# Reading the interface of a nanobody against a RelE/ParE-family toxin

The target is a type II toxin-antitoxin system toxin of the RelE/ParE family, from a Microbacteriaceae bacterium; the sequence here may be one domain of it. In bacteria, toxins like this are held in check by a partner antitoxin.

Target sequence: MLDSPEWTLEWSLKADRQIRKLDKSVVQRVLRKLEWLKQNPNPRELLTELKDNWAGCYRLRIQEYRVILEILEGTHTLLVLEVGHRKDIYSDQ

The binder is a nanobody, a single antibody domain that usually grips its target through three loops, CDR1, CDR2 and CDR3. Its residues are numbered sequentially along the chain.

Starting binder sequence: QVQLVETGGGLVQAGGSLRLSCVASGGTDNIDTQGWFRQAPGKERDFVAGIIFSSGRTYYQDSVKGRFTISRDNAKNTVYLQMNSLKPEDTAVYYCKAIYTDDDGGGRLSPVWGRGTLVTVSS

Folding the sequences together gives this model.
Amino acid sequence: MLDSPEWTLEWSLKADRQIRKLDKSVVQRVLRKLEWLKQNPNPRELLTELKDNWAGCYRLRIQEYRVILEILEGTHTLLVLEVGHRKDIYSDQ
Amino acid sequence: QVQLVETGGGLVQAGGSLRLSCVASGGTDNIDTQGWFRQAPGKERDFVAGIIFSSGRTYYQDSVKGRFTISRDNAKNTVYLQMNSLKPEDTAVYYCKAIYTDDDGGGRLSPVWGRGTLVTVSS
């Protein structure tokens, strides 16, 4: 029998400041999607793994918005590093 | 901007200890997280340990819990990895990683890696 503990969310200072700037409706959509993610025993399977310099980081899509996370193995913790509109999240400059 | 330099790698017998250091420079006030990854020959780079700068919380891969300790000295802009009870399977190149906010890059989140330091654990 497998025990499937719920994942814990933690927020970086940057992500906390970013979510406070979003419209209320966007915040609710983001939080609902994050709650859905926490309830899954294998959240890595629901995320897009980022490559190259972003190894260890993952992306969650919510319409035109994105959340960048780290998965901290061994602690069942998802660290939210960044949240915002897709145009603002990746630097290609 | 942020640059990371690892030191402390080397050859050690099983059961021994090593302490890795990662010195950060350039824009270090904006670091959100710092941690260690390792890559054994023929394998993907795996998470080892991390620390969140805002809270001081630490996180470990299960296989190193109780043997490895990550810590931070803010005055020296240095993150350490104390590795005790080393095993041959801990042999890898160990990389320091930071995630920081790049103010010169428009406030965007940016990862940075050190060049790595080799740890070899002999039986």

The site on the target mixes greasy and charged surface. Target residues L72, L79 and L81 offer nonpolar contacts, W54 adds an aromatic face, and E10, K14, E70 and E82 supply charge. In the starting design, CDR2 sits near target E10 and L13, while CDR3 reaches across target K14, W54, E70 and L81.

Structures and outcomes alike are computed: models generated each interface, and the binding effects were predicted from those models, not measured. Whether any of these designs really binds is unknown. Each round below mutates the baseline, meaning the best design so far, so try guessing before you read the prediction.

1. I99F and R108H both fall in the binder's CDR3. Do they reduce the binder's affinity for the target? Prediction: No, they raise it, by a wide margin. Binder I99 packed on target L81 alone; F99 reaches target W54, C57 and L81. Binder R108 sat against target S91, while H108 sits against Y90. Elsewhere, the side chain of binder D32 gains hydrogen bonds to the backbone of target L13 and K14. The larger aromatic ring at 99 probably helps, but the pair was not separated. Both mutations join the baseline.

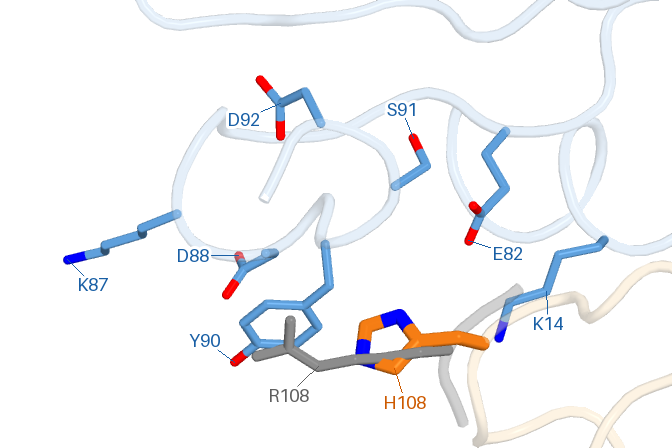
Close-up of R108H, with the old binder side chain in gray, the new one in orange and target residues including K14, E82, D88 and Y90 in blue. Only one of the repeated predictions is pictured each time, with dashes for its possible hydrogen bonds; only those that persist from model to model count as bonds in the text.

2. D32E lengthens an acidic side chain in CDR1. With respect to the target, does this variant bind more tightly than the baseline? Prediction: No; binding is much weaker. Binder E32 keeps D32's hydrogen bonds to the backbone of target L13 and K14, and even adds packing on K14. But binder D62 loses its backbone pairing with target G74, and binder L109 loses its packing on K14. The extra length may disturb the fit around it. The baseline keeps D32.

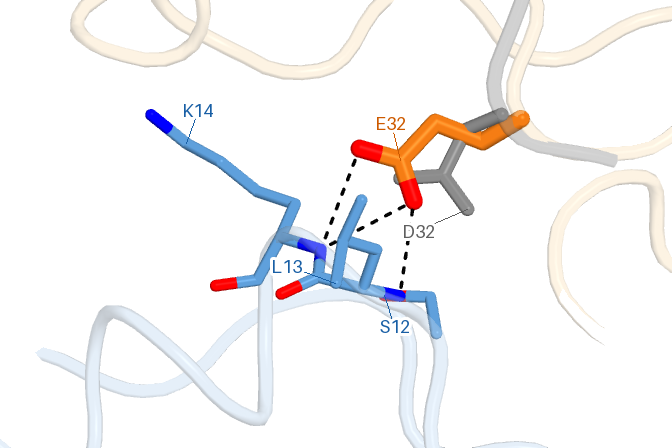
Close-up of D32E beside target S12, L13 and K14.

3. How would you describe the combined impact of F99I and T101V, both in CDR3, on binding? Prediction: Negative, most likely, and strongly so. Binder F99 packs on target W54, C57 and L81, whereas T101 only grazes K14. The model gives neither replacement a dependable position, so no new contacts can be read. Isoleucine lacks the aromatic ring that F99 sets against W54, a likely part of the loss, though T101V could contribute. Neither mutation is kept.

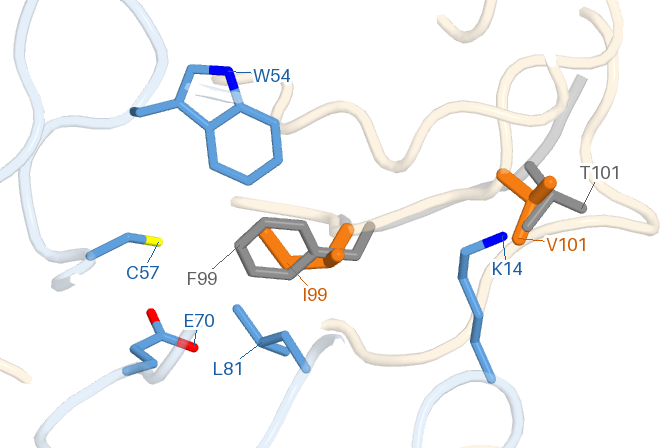
Close-up of F99I and T101V with target K14, W54, C57, E70 and L81.

4. Do Y59V, in CDR2, and T101I, in CDR3, improve binding together, or are they a liability? Prediction: They improve binding, by a clear step. Binder Y59 hydrogen-bonded to target E10 and packed on E10 and T77; V59 packs instead on L72, T75 and T77. I101 makes no steady contact. Binder H108 picks up a hydrogen bond to target E82, while G105 loses a backbone one to K14. A small nonpolar side chain plausibly suits the surface near L72, though the two changes came together. Both enter the baseline.

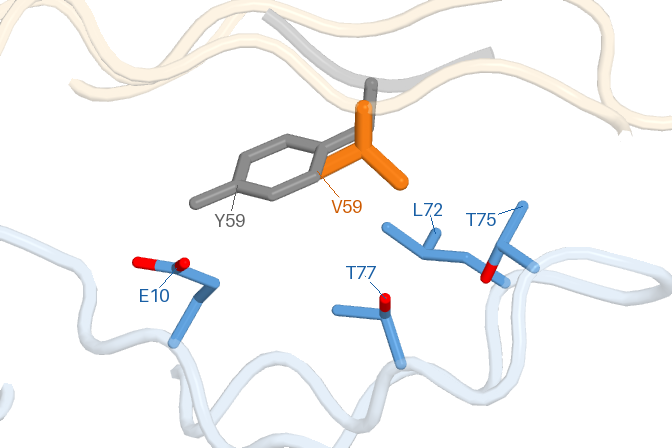
Close-up of Y59V with target E10, L72, T75 and T77.

5. S54Y is in CDR2 and L109N in CDR3. Do they tend to improve or spoil binding to the target? Prediction: They tend to spoil it, to a moderate degree. Binder Y54 touches more than S54 did, adding S12 and D16 to L13 and hydrogen-bonding to the backbone of W11. Binder N109 keeps its packing on target K14 and E82 but gives up packing on L81 for a hydrogen bond to that residue's backbone. Swapping a nonpolar side chain for a polar one may cost more than the new contacts return, but the pair hides which change matters. The baseline stands.

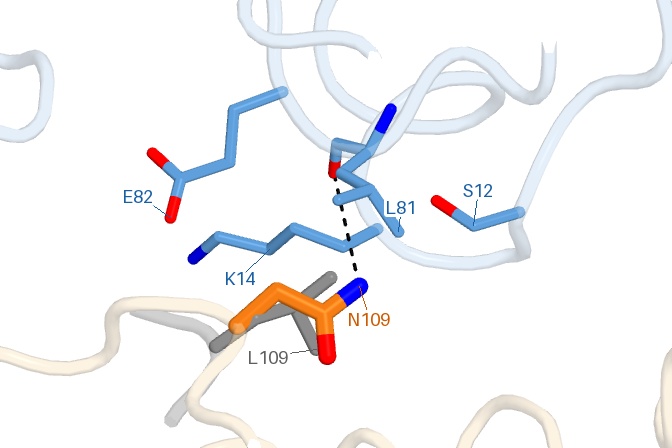
Close-up of L109N with target S12, K14, L81 and E82.

6. Do S54T, in CDR2, and F99L, in CDR3, reduce the binder's affinity for the target? Prediction: Yes, they reduce it sharply. Binder S54 packs on target L13, and F99 on W54, C57 and L81. Neither new side chain is placed reliably. Leucine is greasy but not aromatic, so it probably makes a poorer partner for W54; the part played by S54T stays open. S54 and F99 remain.

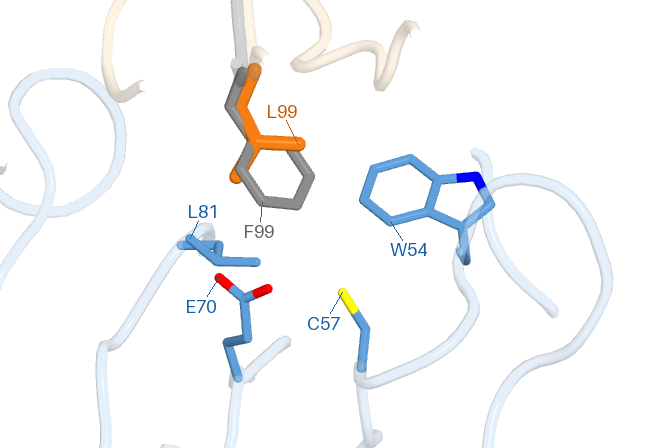
Close-up of F99L with target W54, C57, E70 and L81.

7. H108S and L109Y change two neighbors in CDR3. Does this variant bind more tightly than the baseline? Prediction: No; binding is far weaker. Binder H108 hydrogen-bonds to target E82 and to the backbone of D88. Its neighbor L109 packs on K14, L81 and E82, with a backbone hydrogen bond to E82. The model is unsure where either replacement goes. Serine is probably too short to do histidine's job, yet the bulkier tyrosine could be equally to blame. Both are dropped.

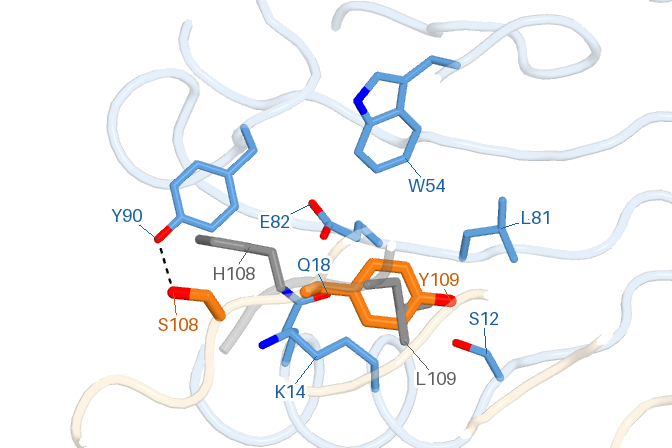
Close-up of H108S and L109Y with target K14, L81, E82 and Y90 among the residues drawn.

8. How would you describe the impact of D32R, in CDR1, with G107E, in CDR3? Prediction: Negative, most likely, and by a large margin. Binder D32 packs on target S12 and L13 and hydrogen-bonds to the backbone of L13 and K14, while G107 offers K14 a backbone hydrogen bond. Neither new side chain has a trustworthy position. Arginine would put a positive charge near positively charged K14, a plausible penalty, but G107E is not cleared. The baseline is unchanged.

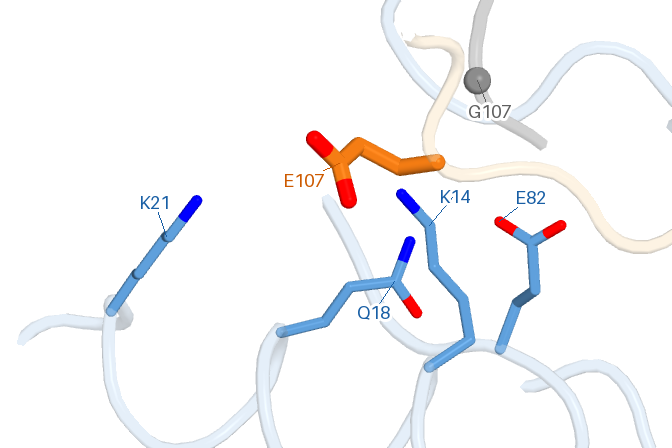
Close-up of G107E, laid onto the earlier design's pose, with target K14, Q18, K21 and E82.

9. Do L109D and S110M, side by side in CDR3, improve binding, or are they a liability? Prediction: They're a serious liability. Binder L109 packs on target K14, L81 and E82, while S110 has only a glancing contact with W54. The modelled positions of D109 and M110 can't be relied on. Aspartate would bring a negative charge close to negatively charged E82, which likely hurts, though S110M was not tested apart. L109 and S110 stay.

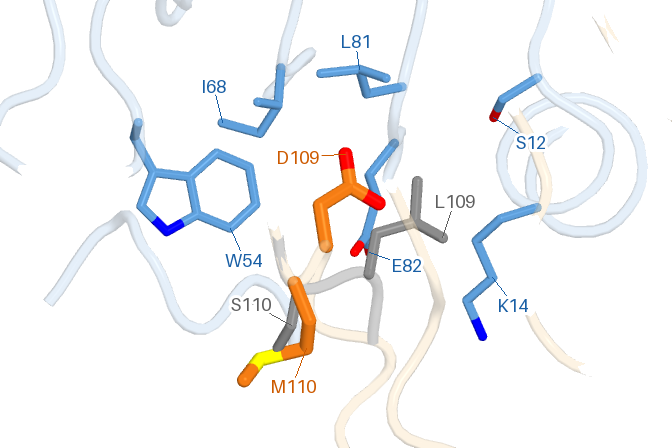
Close-up of L109D and S110M, laid onto the earlier design's pose, with target K14, W54, L81 and E82 among the residues drawn.

10. V59T, in CDR2, is paired with L109D, in CDR3. Do these substitutions tend to improve or spoil binding? Prediction: They tend to spoil it badly. Binder V59 packs on target L72, T75 and T77, and L109 on K14, L81 and E82. Again, neither replacement is confidently placed. Threonine is close to valine in size but more polar, a possible handicap beside L72; L109D may account for much of the drop. Neither is carried forward.

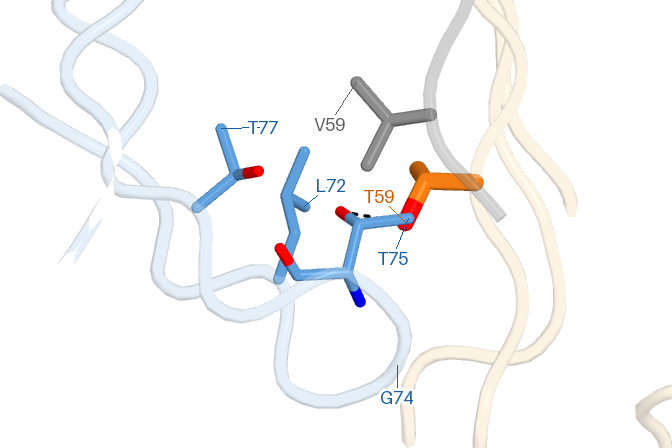
Close-up of V59T with target L72, G74, T75 and T77.

11. Does V59H, a single mutation in CDR2, reduce the binder's affinity for the target? Prediction: Yes, it reduces it greatly. Yet binder H59 still packs on target L72, T75 and T77, and gains hydrogen bonds to E10 and T75. Around it, binder F47 loses packing on T75 and Q61 loses packing on G74. The larger, more polar ring probably fits less well than valine, and its extra hydrogen bonds don't rescue the prediction. V59 holds its place.

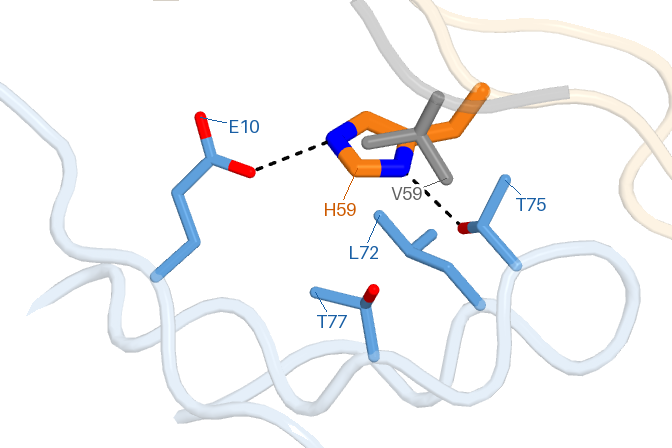
Close-up of V59H with target E10, L72, T75 and T77.

12. F99I and H108L are both in CDR3. With respect to the target, does this variant bind more tightly than the baseline? Prediction: No; binding is much weaker. Binder F99 covers target W54, C57 and L81, and H108 hydrogen-bonds to E82 and to the backbone of D88. No reliable placement emerges for I99 or L108. Leucine's side chain can't form hydrogen bonds, so those links would go; the lost aromatic ring at 99 may matter too. The baseline keeps both residues.

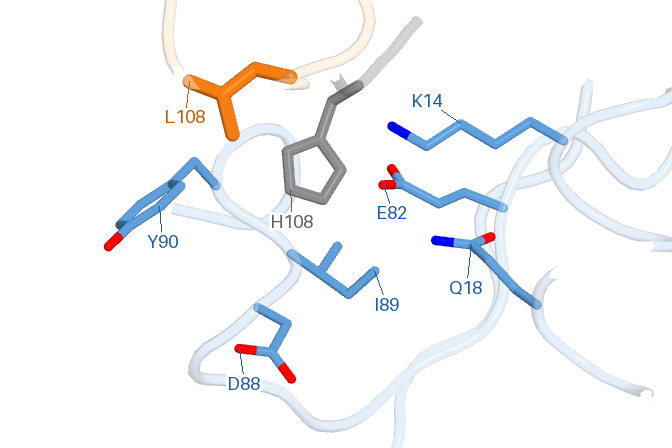
Close-up of H108L with target K14, Q18, E82, D88, I89 and Y90.

13. How would you describe the impact of D32S, in CDR1, together with S54E, in CDR2? Prediction: Negative, most likely, and heavily so. Binder D32 hydrogen-bonds to the backbone of target L13 and K14, and S54 packs on L13. The new side chains have no settled position in the model. Serine is shorter than aspartate and carries no charge, so it may not fill the same role near K14, but S54E shares the suspicion. Both are set aside.

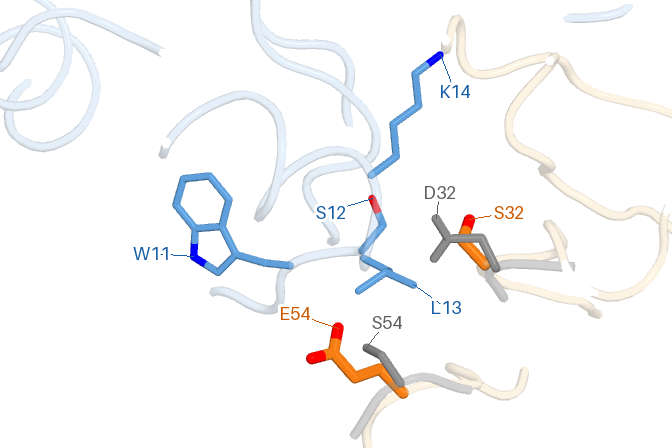
Close-up of D32S and S54E with target W11, S12, L13 and K14.

14. D32E returns, now on the later baseline. Does it improve binding, or is it a liability? Prediction: It's a liability, though a smaller one than in round 2. Binder E32 again hydrogen-bonds to the backbone of target L13 and K14. It trades packing on S12 for packing on K14, and binder I101 also gains contact with K14. Little in these contacts explains the loss. Aspartate remains in the baseline.

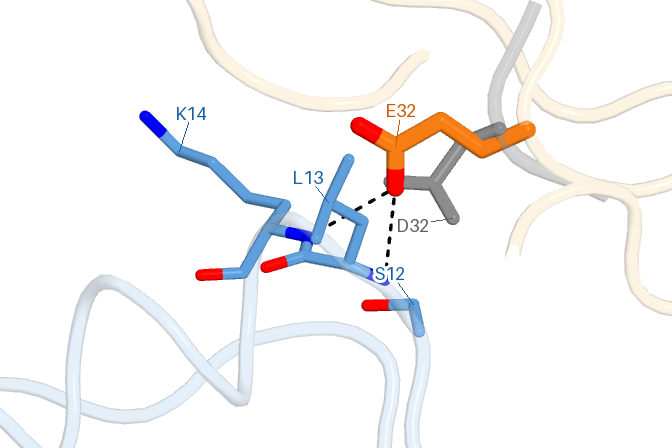
Close-up of D32E on the later baseline, with target S12, L13 and K14.

15. Does the D32F substitution, in CDR1, tend to improve or spoil binding to the target? Prediction: It tends to spoil it, by a wide margin. Binder D32's hydrogen bonds to the backbone of target L13 and K14 come from its side chain. Phenylalanine's side chain can't make them, which is the likely problem, although the model has no firm position for F32. D32 is retained.

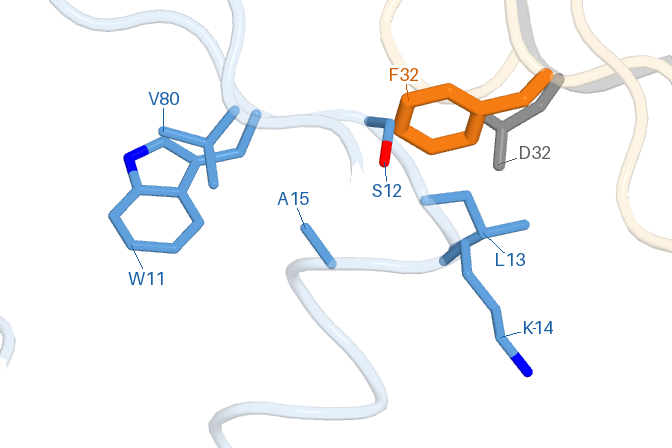
Close-up of D32F, laid onto the earlier design's pose, with target S12, L13, K14 and V80 among the residues drawn.

16. Does K97H, in CDR3, reduce the binder's affinity for the target? Prediction: Yes, it reduces it substantially. Binder K97 forms a salt bridge with target E70; H97 merely brushes E70 and N53. Histidine is shorter and usually uncharged near neutral pH, so it is probably a poor stand-in. K97 stays in the baseline.

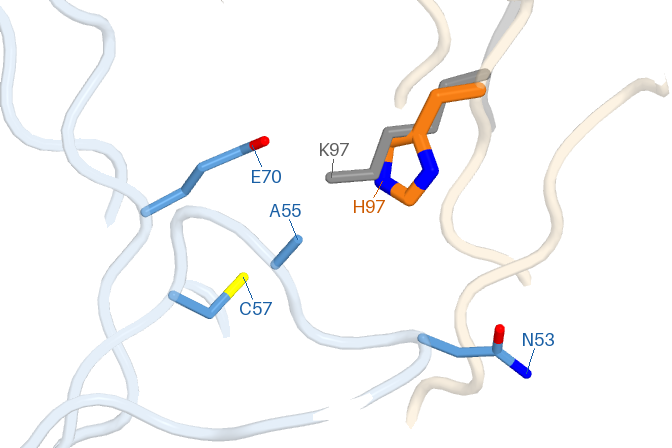
Close-up of K97H with target N53, A55, C57 and E70.

17. T33S trims a small side chain in CDR1. Does this variant bind more tightly than the baseline? Prediction: No; binding is weaker, by a moderate amount. Binder T33 only skims target S12 and L79, and S33 skims L79 alone. Binder D32 loses packing on S12, while F99 gains packing on E70. The missing methyl group may leave a slightly looser fit, but these contacts are too light to settle it. T33 is kept.

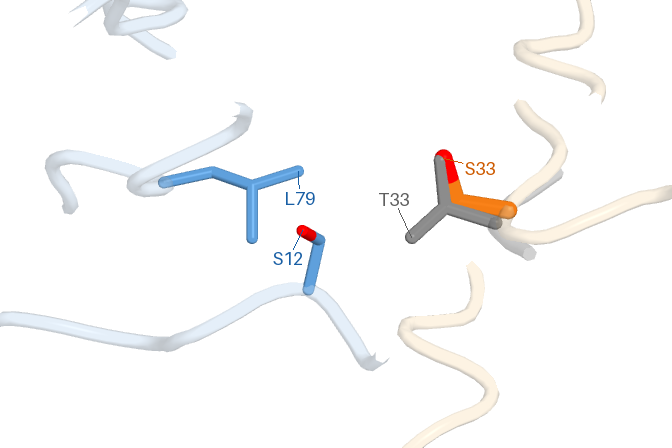
Close-up of T33S with target S12 and L79.

18. How would you describe the impact of R57K, in CDR2, combined with G107L, in CDR3? Prediction: Negative, most likely, and strongly. On paper the direct contacts survive: K57 keeps the salt bridge with target E10, and L107 keeps the backbone hydrogen bond to K14. What disappears is binder H108's hydrogen bond to, and packing on, target E82. Leucine's added bulk next door to H108 may be responsible, but the pair leaves that unproven. The baseline holds.

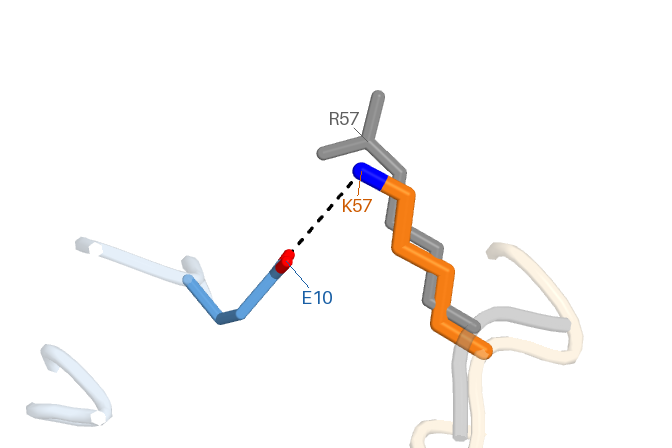
Close-up of R57K with target E10.

19. Does G105R, in CDR3, improve binding, or is it a liability? Prediction: It improves binding, by a clear step. Binder G105 had no steady contact; R105 lightly touches target W54, S91 and D92. Binder F99 also gains packing on E70, and H108 on I89. Arginine's positive charge near negatively charged D92 may help, though such light contacts explain only part of the gain. R105 joins the baseline.

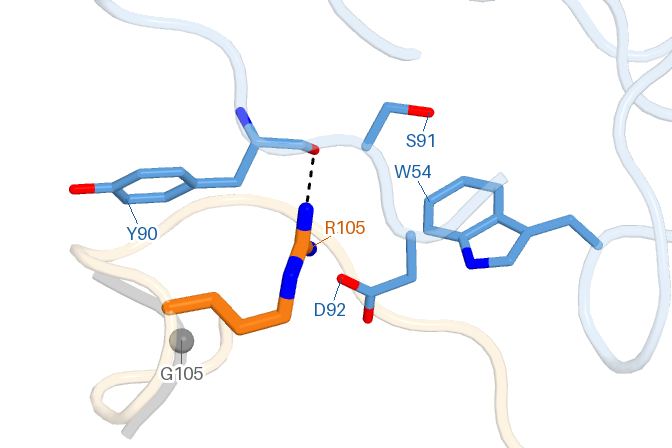
Close-up of G105R with target W54, Y90, S91 and D92.

The best design overall is the one from round 19. It differs from the start by Y59V, I99F, T101I, G105R and R108H, and is predicted to bind far better.

Final binder sequence: QVQLVETGGGLVQAGGSLRLSCVASGGTDNIDTQGWFRQAPGKERDFVAGIIFSSGRTVYQDSVKGRFTISRDNAKNTVYLQMNSLKPEDTAVYYCKAFYIDDDRGGHLSPVWGRGTLVTVSS

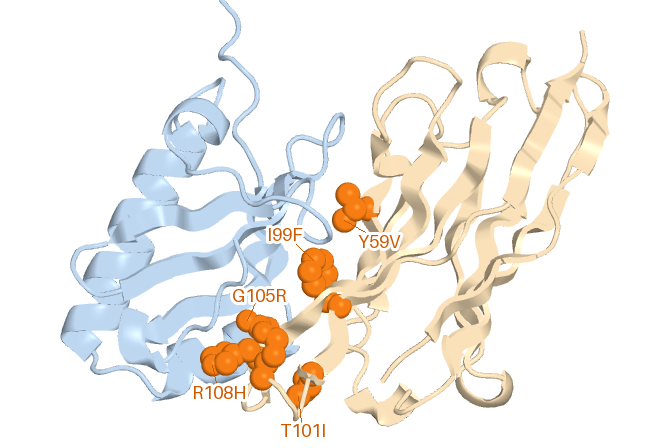
The whole final complex, with the target in pale blue, the binder in pale orange and the side chains that differ from the start as orange spheres.

What does this target want from a binder? The firmest lessons come from mutations made alone. At binder position 32, the predictions favor aspartate, whose side chain hydrogen-bonds to the backbone of target L13 and K14; glutamate and phenylalanine both lose. Position 97 wants lysine for its salt bridge with target E70, and histidine falls well short. Position 59 favors compact, nonpolar valine over histidine beside target L72, T75 and T77. Position 33 prefers threonine to serine, and arginine at 105 is favored over glycine.

Other lessons carry more doubt, because the mutations came in pairs. Position 99 seems to want phenylalanine against target W54, C57 and L81, since designs with isoleucine or leucine there fare much worse. Histidine at 108, near target E82 and D88, and leucine at 109, against K14, L81 and E82, look valuable for the same reason. Serine at 54, glycine at 107 and arginine at 57, which pairs with target E10, are best left alone until each is tested singly.

The predictions therefore favor avoiding extra negative charge near target E82, positive charge near K14, and polar replacements for the nonpolar side chains facing L72 and L81. They also warn against counting contacts: V59H gains hydrogen bonds and is still predicted to bind far worse.